Target, a DUF6908 domain-containing protein from Campylobacter concisus: MKVLDKEAEAIFRKLLELLGRREHLKIDNSNGVFKPLSIQKLDKNRIALTHYGELNGDLMADPDMEFEIGEDYIKPLTYQNDYMGYFTDNPDAEFANMWLRNIKEQQKL

Starting nanobody binder (both chains numbered sequentially): EVQLVESGGGLVQAGESLRLSCAASGSVTVGGSAGWYRQPPGKQREGVAAISSYNLAGYAESVKGRFAISKANAKNTVYLQMNSLRPEDTAVYYCKVRKEEIYYWGQGTQVTVSS

Predicted starting complex, target first:
């Protein structure tokens, strides 16, 4: 499965609406109960979503995923976890689907 | 703006090696997460390698065992050692570094591998 399922895509489209014309947005609708979500426009049709932790003053992606934004699809492109030193250009779309559902609940989207 | 300068690209034969460097400006450091991406002719930019602040590295499947990412914090520079180059490695290579929660790209350096 290479693209987000329809529920996850709808969640992502809501995040894009919140991002608007900005290059970056940090969403924290839980008053710090859950990690804020960082959204960054990397290119015309490429968006990064990141949860950050901190280790000894360094920001640590946990995870960072990049996505291709199409007119009628959204496709995961990469997955990165700085705590594990892990990077792949063949990410698991099922993980992305679950992560976006979690983000929706955590950030009351 | 953050300035990243890639160097080390060029024209090489298949099987040869190149070492890319990305020197970051003093307003951004490579001490955090850094990475290398590439854009092959006519294709979208794709991820190649990433390295964490603790020097833990990960790679795209197509380059595992051939490429090695490293960094020298004292020189504020990230490197990509590319061995056993193949024609499909032909691309413009970009470094990516993060300042706070914002990623920045360099201008890119061309790598061309002839068969």
């Amino acid at each position: 499965m290479k693209v987000l399922d329809k529920e996850a895509e709808a969640i992502f489209r809501k995040l894009l609406e919140l991002l608007g014309r900005r290059e970056h947005l940090k969403i924290d609708n839980s008053n710090g109960v859950f990690k804020p979500l960082s959204i960054q426009k990397l290119d015309k049709n490429r968006i990064a979503l990141t949860h950050y932790g901190e280790l000894n003053g360094d920001l640590m992606a946990d995870p960072d995923m990049e996505f291709e934004i199409g007119e009628d699809y959204i496709k995961p492109l990469t997955y990165q976890n700085d705590y594990m030193g892990y990077f792949t250009d063949n990410p698991d779309a099922e993980f992305a689907n679950m992560w976006l559902r979690n983000i929706k609940e955590q950030q009351k989207l | 703006e953050v300035q990243l300068v890639e160097s080390g690209g060029g024209l090489v034969q298949a099987g040869e090696s190149l070492r890319l460097s990305c020197a970051a400006s003093g307003s951004v450091t490579v001490g955090g997460s850094a990475g290398w991406y590439r854009q092959p002719p006519g294709k979208q930019r794709e991820g190649v390698a990433a390295i964490s602040s603790y020097n833990l590295a990960g790679y795209a499947e197509s380059v595992k065992g051939r490429f090695a990412i490293s960094k020298a914090n004292a020189k504020n520079t990230v490197y990509l050692q590319m061995n056993s180059l193949r024609p499909e490695d032909t691309a413009v290579y970009y470094c990516k570094v993060r300042k706070e929660e914002i990623y920045y790209w360099g201008q890119g350096t061309q790598v061309t591998v002839s068969s």

All structures and binding effects were predicted by computation, and none was tested experimentally.

## Variant 1

The CDR2 mutation p.Ser53Arg ranked far lower than the starting design, which remained the baseline. Binder Ser53 had rested against target Asp58. Although arginine could in principle pair with that carboxylate, the variant gave no reliable model of the complex, leaving the loss unexplained.

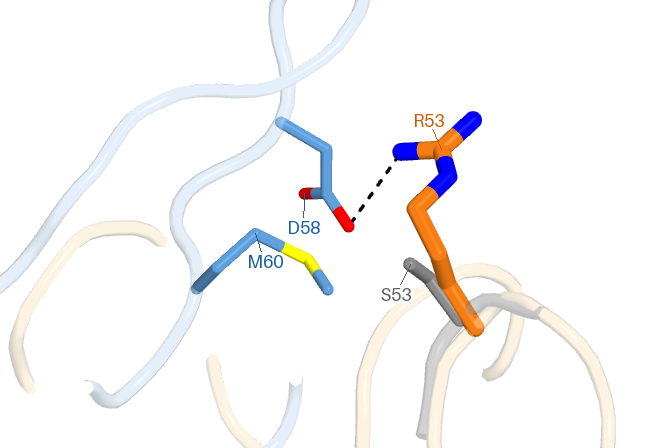
Binder p.Ser53Arg near target Asp58 and Met60, with the old side chain gray, the new one orange and target residues blue. The close-ups each come from a single predicted structure, whose polar contacts are dashed; the text goes by what most predictions agree on, which may be fewer bonds.

## Variant 2

With p.Ile102Leu in CDR3, the ranking was essentially unchanged, and the baseline stood. Isoleucine had contacted target His24 and Gln40, whereas its isomer leucine reached only His24, suggesting that the Gln40 contact mattered little.

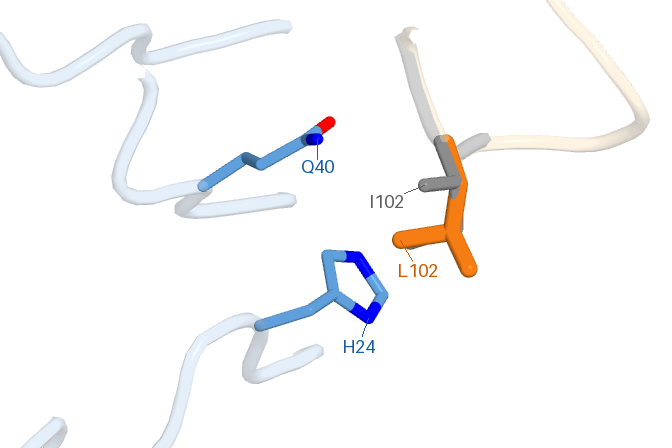
Binder p.Ile102Leu with target His24 and Gln40.

## Variant 3

Predicted binding was stronger with p.Tyr103Gln in CDR3, which became the baseline. Glutamine kept the tyrosine's hydrogen bonds to target Gln40 (from the binder backbone) and Asp64, but no longer lay against Leu42 or Asp64. Binder Arg98 exchanged its bonds to target Asp82 and the Leu59 backbone for a salt bridge to Asp64 and a hydrogen bond to Tyr52, while binder Lys96 lost its salt bridge to target Glu66. Removing the ring may have let Arg98 settle more favorably.

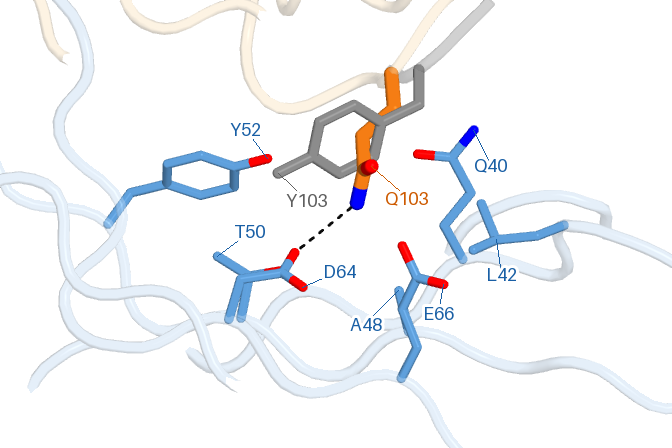
Binder p.Tyr103Gln among target Gln40, Leu42, Tyr52 and Asp64.

## Variant 4

The CDR2 pair p.Ser53Ile and p.Gly58Asp ranked much worse and was discarded. Binder Ser53 had adjoined target Asp58, and binder Gly58 had grazed target Gly85 and Phe87. No dependable binding mode emerged, and the two mutations' effects could not be separated.

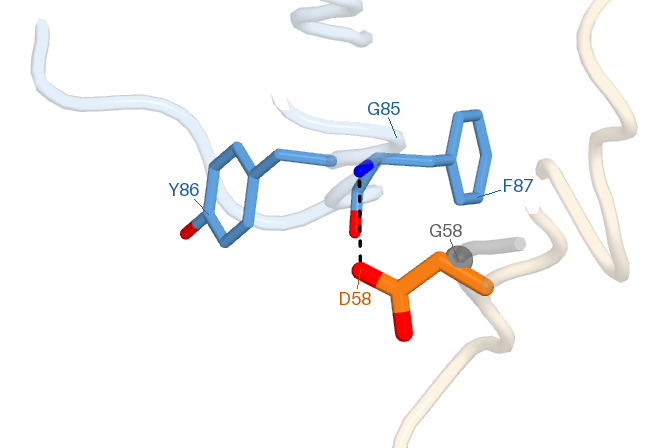
Binder p.Gly58Asp near target Gly85, Tyr86 and Phe87.

## Variant 5

The CDR2 mutation p.Ser52Asn ranked higher and was carried forward. Serine had simply touched Asp82, in a target loop. Asparagine kept that contact, hydrogen-bonded to the Asp82 backbone and also met target Gly85. Its longer, polar side chain probably reached a partner that serine could not.

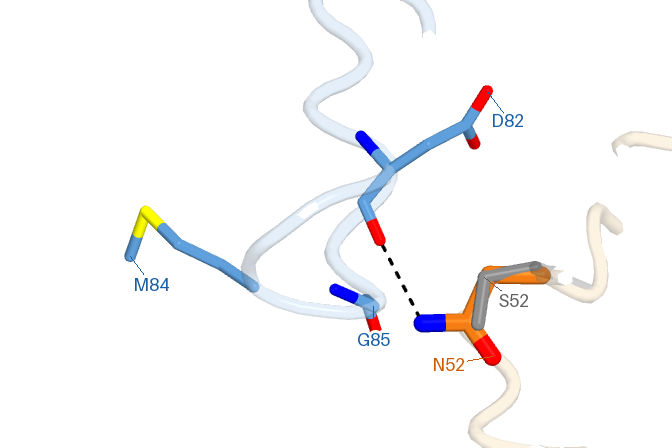
Binder p.Ser52Asn with target Asp82, Met84 and Gly85.

## Variant 6

Introducing p.Ser33Phe into CDR1 made predicted binding far weaker, so serine was retained. Its hydroxyl had hydrogen-bonded to target Gln80 and Asp82, whereas the phenyl ring merely leaned on Gln80. Binder Arg98 also switched from target Asp64 back to Asp82, and binder Asn52 left target Gly85. A bulky nonpolar group seemed poorly suited to this polar site.

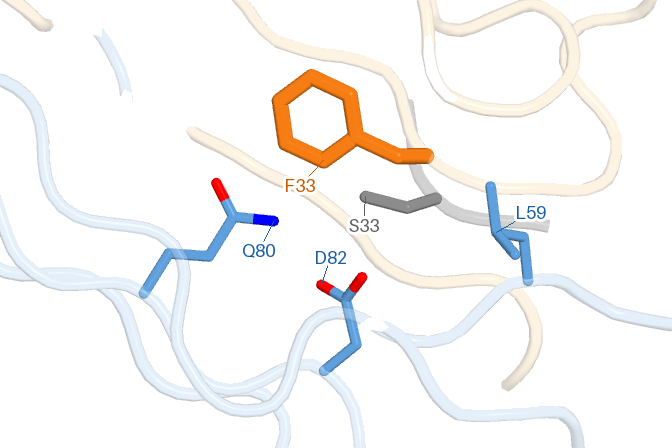
Binder p.Ser33Phe with target Leu59, Gln80 and Asp82.

## Variant 7

Together, p.Gly32His in CDR1 and p.Glu101Leu in CDR3 ranked far below the baseline and were dropped. Where glycine had skimmed target Asp58, histidine contacted Asp58 and Leu59 and hydrogen-bonded to the latter's backbone. Leucine preserved the glutamate's contacts with target Tyr52 and Leu59 and bonded through its backbone to His24 and Ser38, but forfeited the salt bridge to Lys26. Losing that charge pair was a plausible cost, although neither mutation was tried alone.

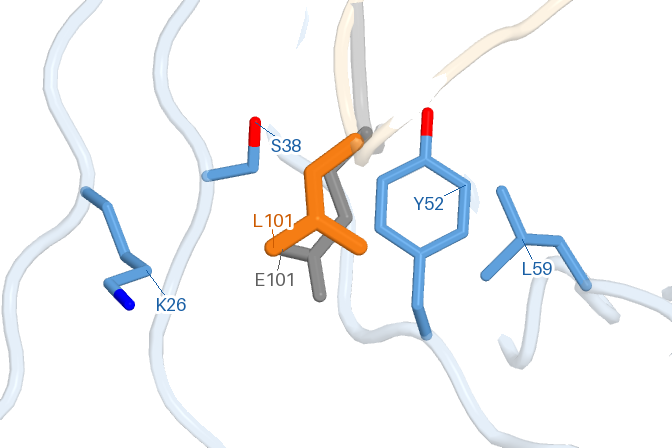
Binder p.Glu101Leu with target Lys26, Ser38, Tyr52 and Leu59.

## Variant 8

A large fall in rank followed p.Gly58Asn in CDR2, and the baseline was kept. Unlike the lightly touching glycine, asparagine hydrogen-bonded to the target Gly85 backbone and pressed against Tyr86 and Phe87. However, binder framework residues Ala60 and Glu61 lost contact with target Asp89, suggesting that the added side chain displaced this edge of the interface.

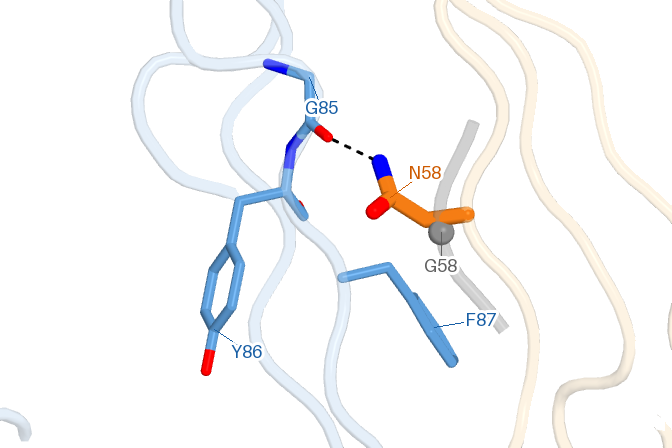
Binder p.Gly58Asn with target Gly85, Tyr86 and Phe87.

## Variant 9

The CDR3 mutation p.Gln103Leu left predicted binding about the same and was not adopted. Leucine kept the backbone hydrogen bond to target Gln40 and traded the glutamine's bond to Asp64 for a hydrophobic contact with Leu42, apparently an even exchange. Binder Ser33 lost its bond to target Gln80 without evident penalty.

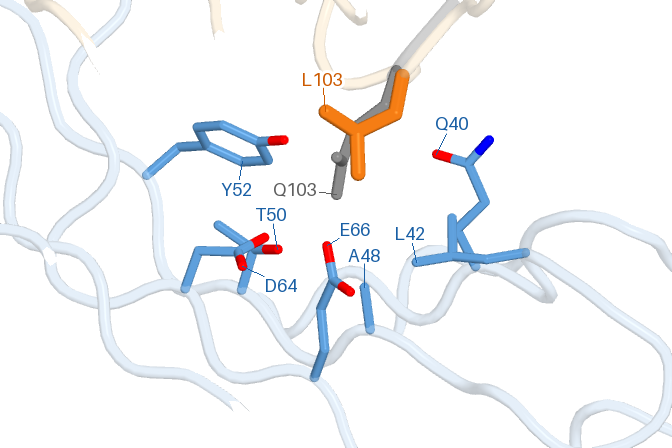
Binder p.Gln103Leu among target Gln40, Leu42 and Asp64.

## Variant 10

Reverting CDR3 with p.Gln103Tyr ranked worse, so glutamine stayed. The ring regained its contacts with target Leu42 and Asp64, and the salt bridge from binder Lys96 to target Glu66 returned. However, binder Ser33, Asn52 and Arg98 lost interactions with target Asp82, Gly85 and Tyr52, respectively. Tyrosine appeared to fit locally at the expense of other sites.

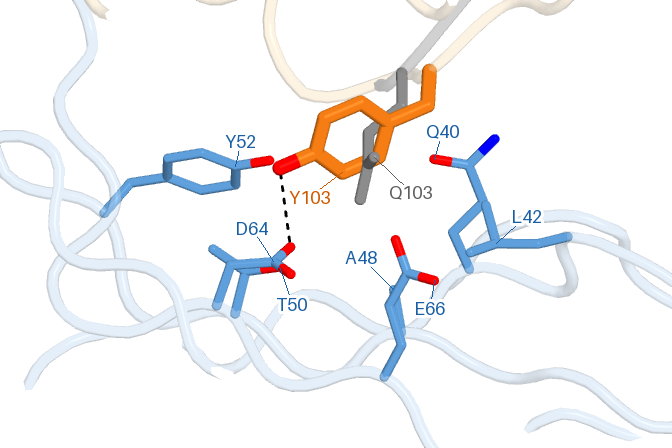
Binder p.Gln103Tyr among target Gln40, Leu42, Tyr52 and Asp64.

## Variant 11

Combining p.Ile102Leu and p.Gln103Tyr in CDR3 gave weaker predicted binding and left the baseline in place. Leucine added target Gln40 to the isoleucine's His24 contact, and tyrosine again covered Leu42 and Asp64. The losses at binder Ser33, Asn52 and Arg98 matched those in variant 10, pointing to tyrosine as the likely cause.

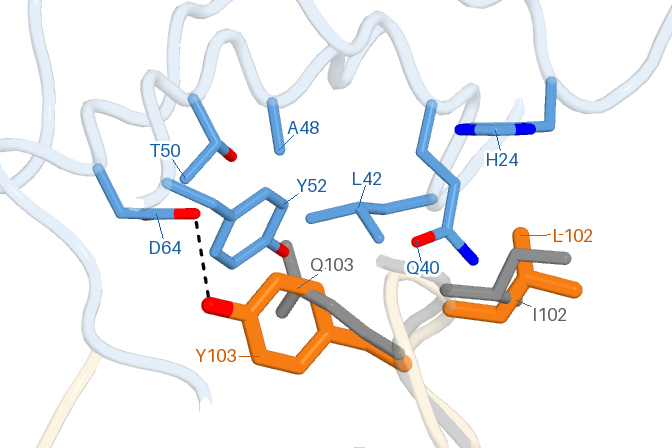
Binder p.Ile102Leu and p.Gln103Tyr with target His24, Gln40, Leu42 and Asp64.

## Variant 12

The ranking hardly moved with p.Glu100Asp in CDR3, which was not retained. Both acidic residues only brushed target Leu59, consistent with a peripheral position where shortening the side chain mattered little.

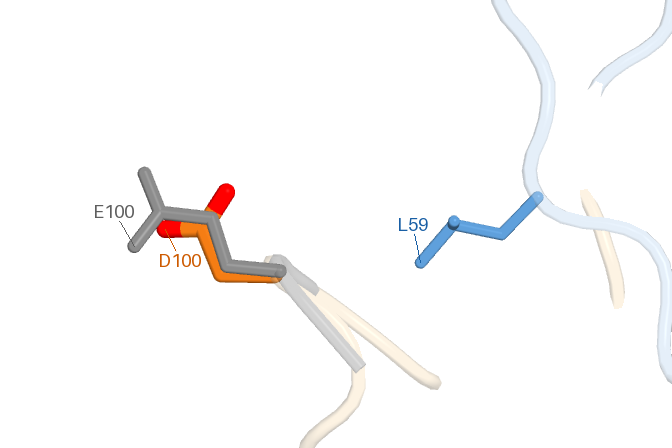
Binder p.Glu100Asp near target Leu59.

## Variant 13

Predicted binding was much weaker with p.Ala57Ile in CDR2, and alanine was kept. Both residues made only marginal contact with target Gly85. Binder Ser53 gained a hydrogen bond to target Asp58, but binder Asn52 left target Gly85 and binder Glu61 lost its backbone bond to target Asp89. The branched side chain may have shifted CDR2, though these changes did not fully explain so large a drop.

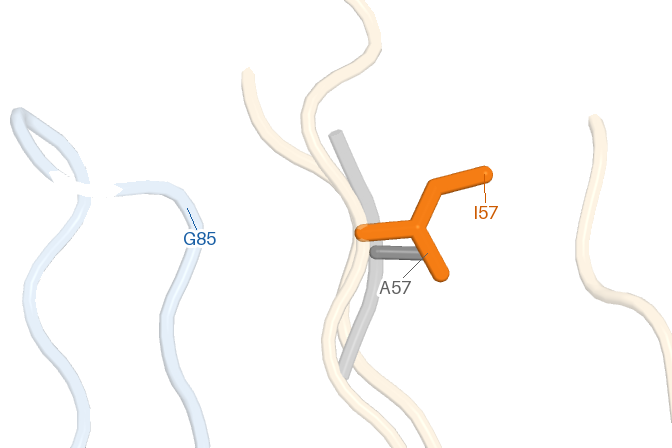
Binder p.Ala57Ile near target Gly85.

## Variant 14

The CDR2 mutation p.Gly58Ile ranked far lower and was rejected. The complex could not be modeled with confidence. Since polar asparagine had also fared poorly here, this position beside target Gly85 and Phe87 probably required glycine's small size or backbone flexibility.

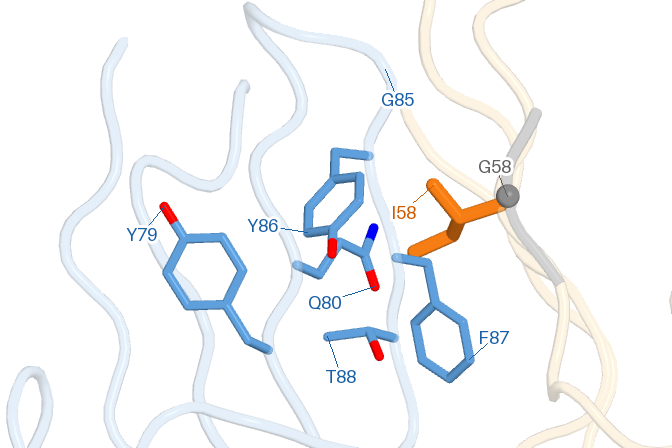
Binder p.Gly58Ile, laid onto the baseline pose, near target Gly85, Tyr86 and Phe87.

## Variant 15

With p.Gly31Pro in CDR1, the design ranked level with the baseline, which was retained. Glycine had grazed target Asp58, and proline made similarly faint contact with Gly57, Asp58 and Leu59. Binder Ser53 gained a hydrogen bond to target Asp58. The loop evidently tolerated a more rigid residue without benefiting from it.

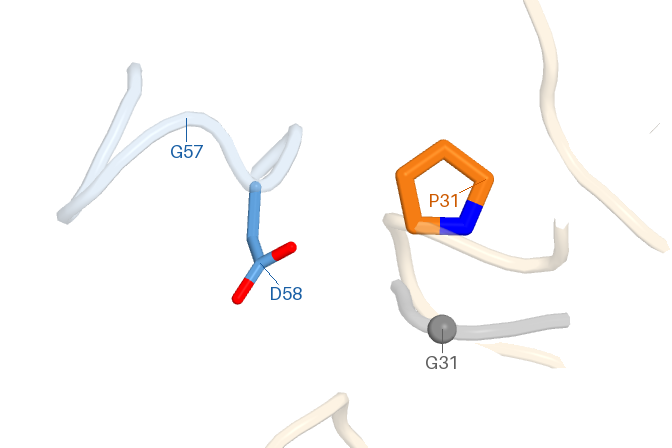
Binder p.Gly31Pro near target Gly57 and Asp58.

## Variant 16

Pairing p.Ser53Arg in CDR2 with p.Gln103Leu in CDR3 ranked better and set a new baseline. Serine had scarcely reached target Asp58 and Met60. Arginine formed a salt bridge with Asp58, hydrogen-bonded to the target Leu55 backbone and lay along Leu55 and Met60, suiting both its charged tip and its aliphatic stem. Binder Leu103 again exchanged the bond to target Asp64 for contact with Leu42. Binder Lys96 replaced Ser33 in bonding to target Gln80, and binder Arg45 gained a bond to the target Leu42 backbone.

Because p.Gln103Leu alone had been neutral, the gain seemed to need arginine, possibly in concert with leucine. Arginine had ranked far lower in variant 1, so its value apparently depended on binder position 52, position 103 or both.

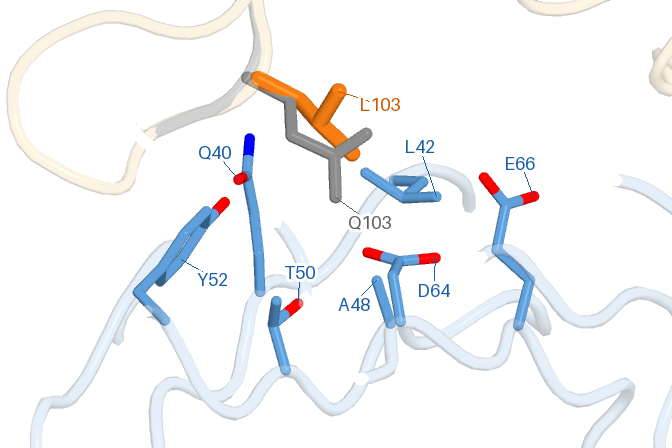
Binder p.Gln103Leu among target Gln40, Leu42, Tyr52 and Asp64.

## Variant 17

The combination of p.Ser33Lys in CDR1 and p.Gly58Tyr in CDR2 ranked far worse and was discarded. Binder Ser33 had hydrogen-bonded to target Asp82, and binder Gly58 had sat lightly against target Gly85 and Phe87. No trustworthy complex was obtained. Both positions had previously fared badly with larger residues, so either mutation could have been responsible.

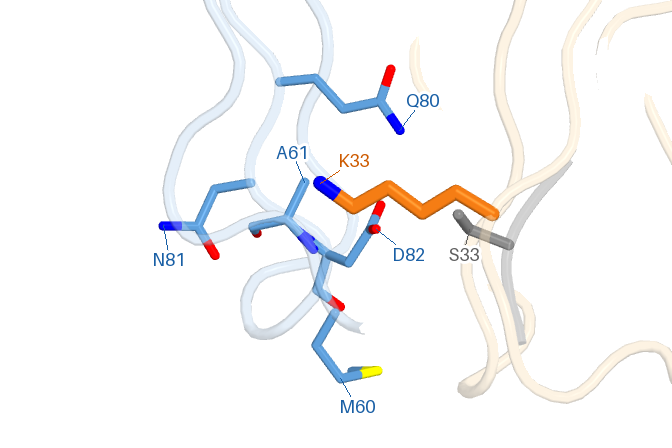
Binder p.Ser33Lys, laid onto the baseline pose, near target Met60, Gln80 and Asp82.

## Final design and target preferences

Variant 16 was the best design overall. It carried p.Ser52Asn, p.Ser53Arg and p.Tyr103Leu relative to the start, ranked far higher than that design and had a confidently predicted interface.

Final sequence: EVQLVESGGGLVQAGESLRLSCAASGSVTVGGSAGWYRQPPGKQREGVAAINRYNLAGYAESVKGRFAISKANAKNTVYLQMNSLRPEDTAVYYCKVRKEEILYWGQGTQVTVSS

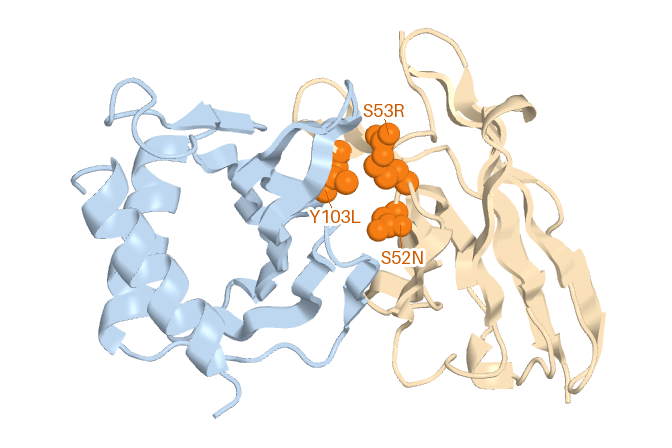
The final complex, with the target pale blue, the binder pale orange and side chains differing from the start as orange spheres.

The predictions favored charged and polar groups matched to the target's strands and Asp82 loop. Binder Arg53, Arg98 and Glu101 formed salt bridges with target Asp58, Asp64 and Lys26, respectively, although Arg53 was favorable only in the design that also carried Asn52 and Leu103. Target Asp82 was best served by a small hydroxyl at binder position 33 and an amide at 52. Binder Tyr37 and Lys96, neither of which was varied, hydrogen-bonded to target Glu66 and Gln80. At binder position 103, whose backbone bonded to target Gln40, glutamine or leucine was preferred to tyrosine.

The predictions argued against enlarging binder Ser33, Ala57 or especially Gly58, and against combining His32 with Leu101. The mutations tried at binder positions 31, 100 and 102 made little difference. Additional local contacts were no guarantee of a higher rank when interactions elsewhere were lost.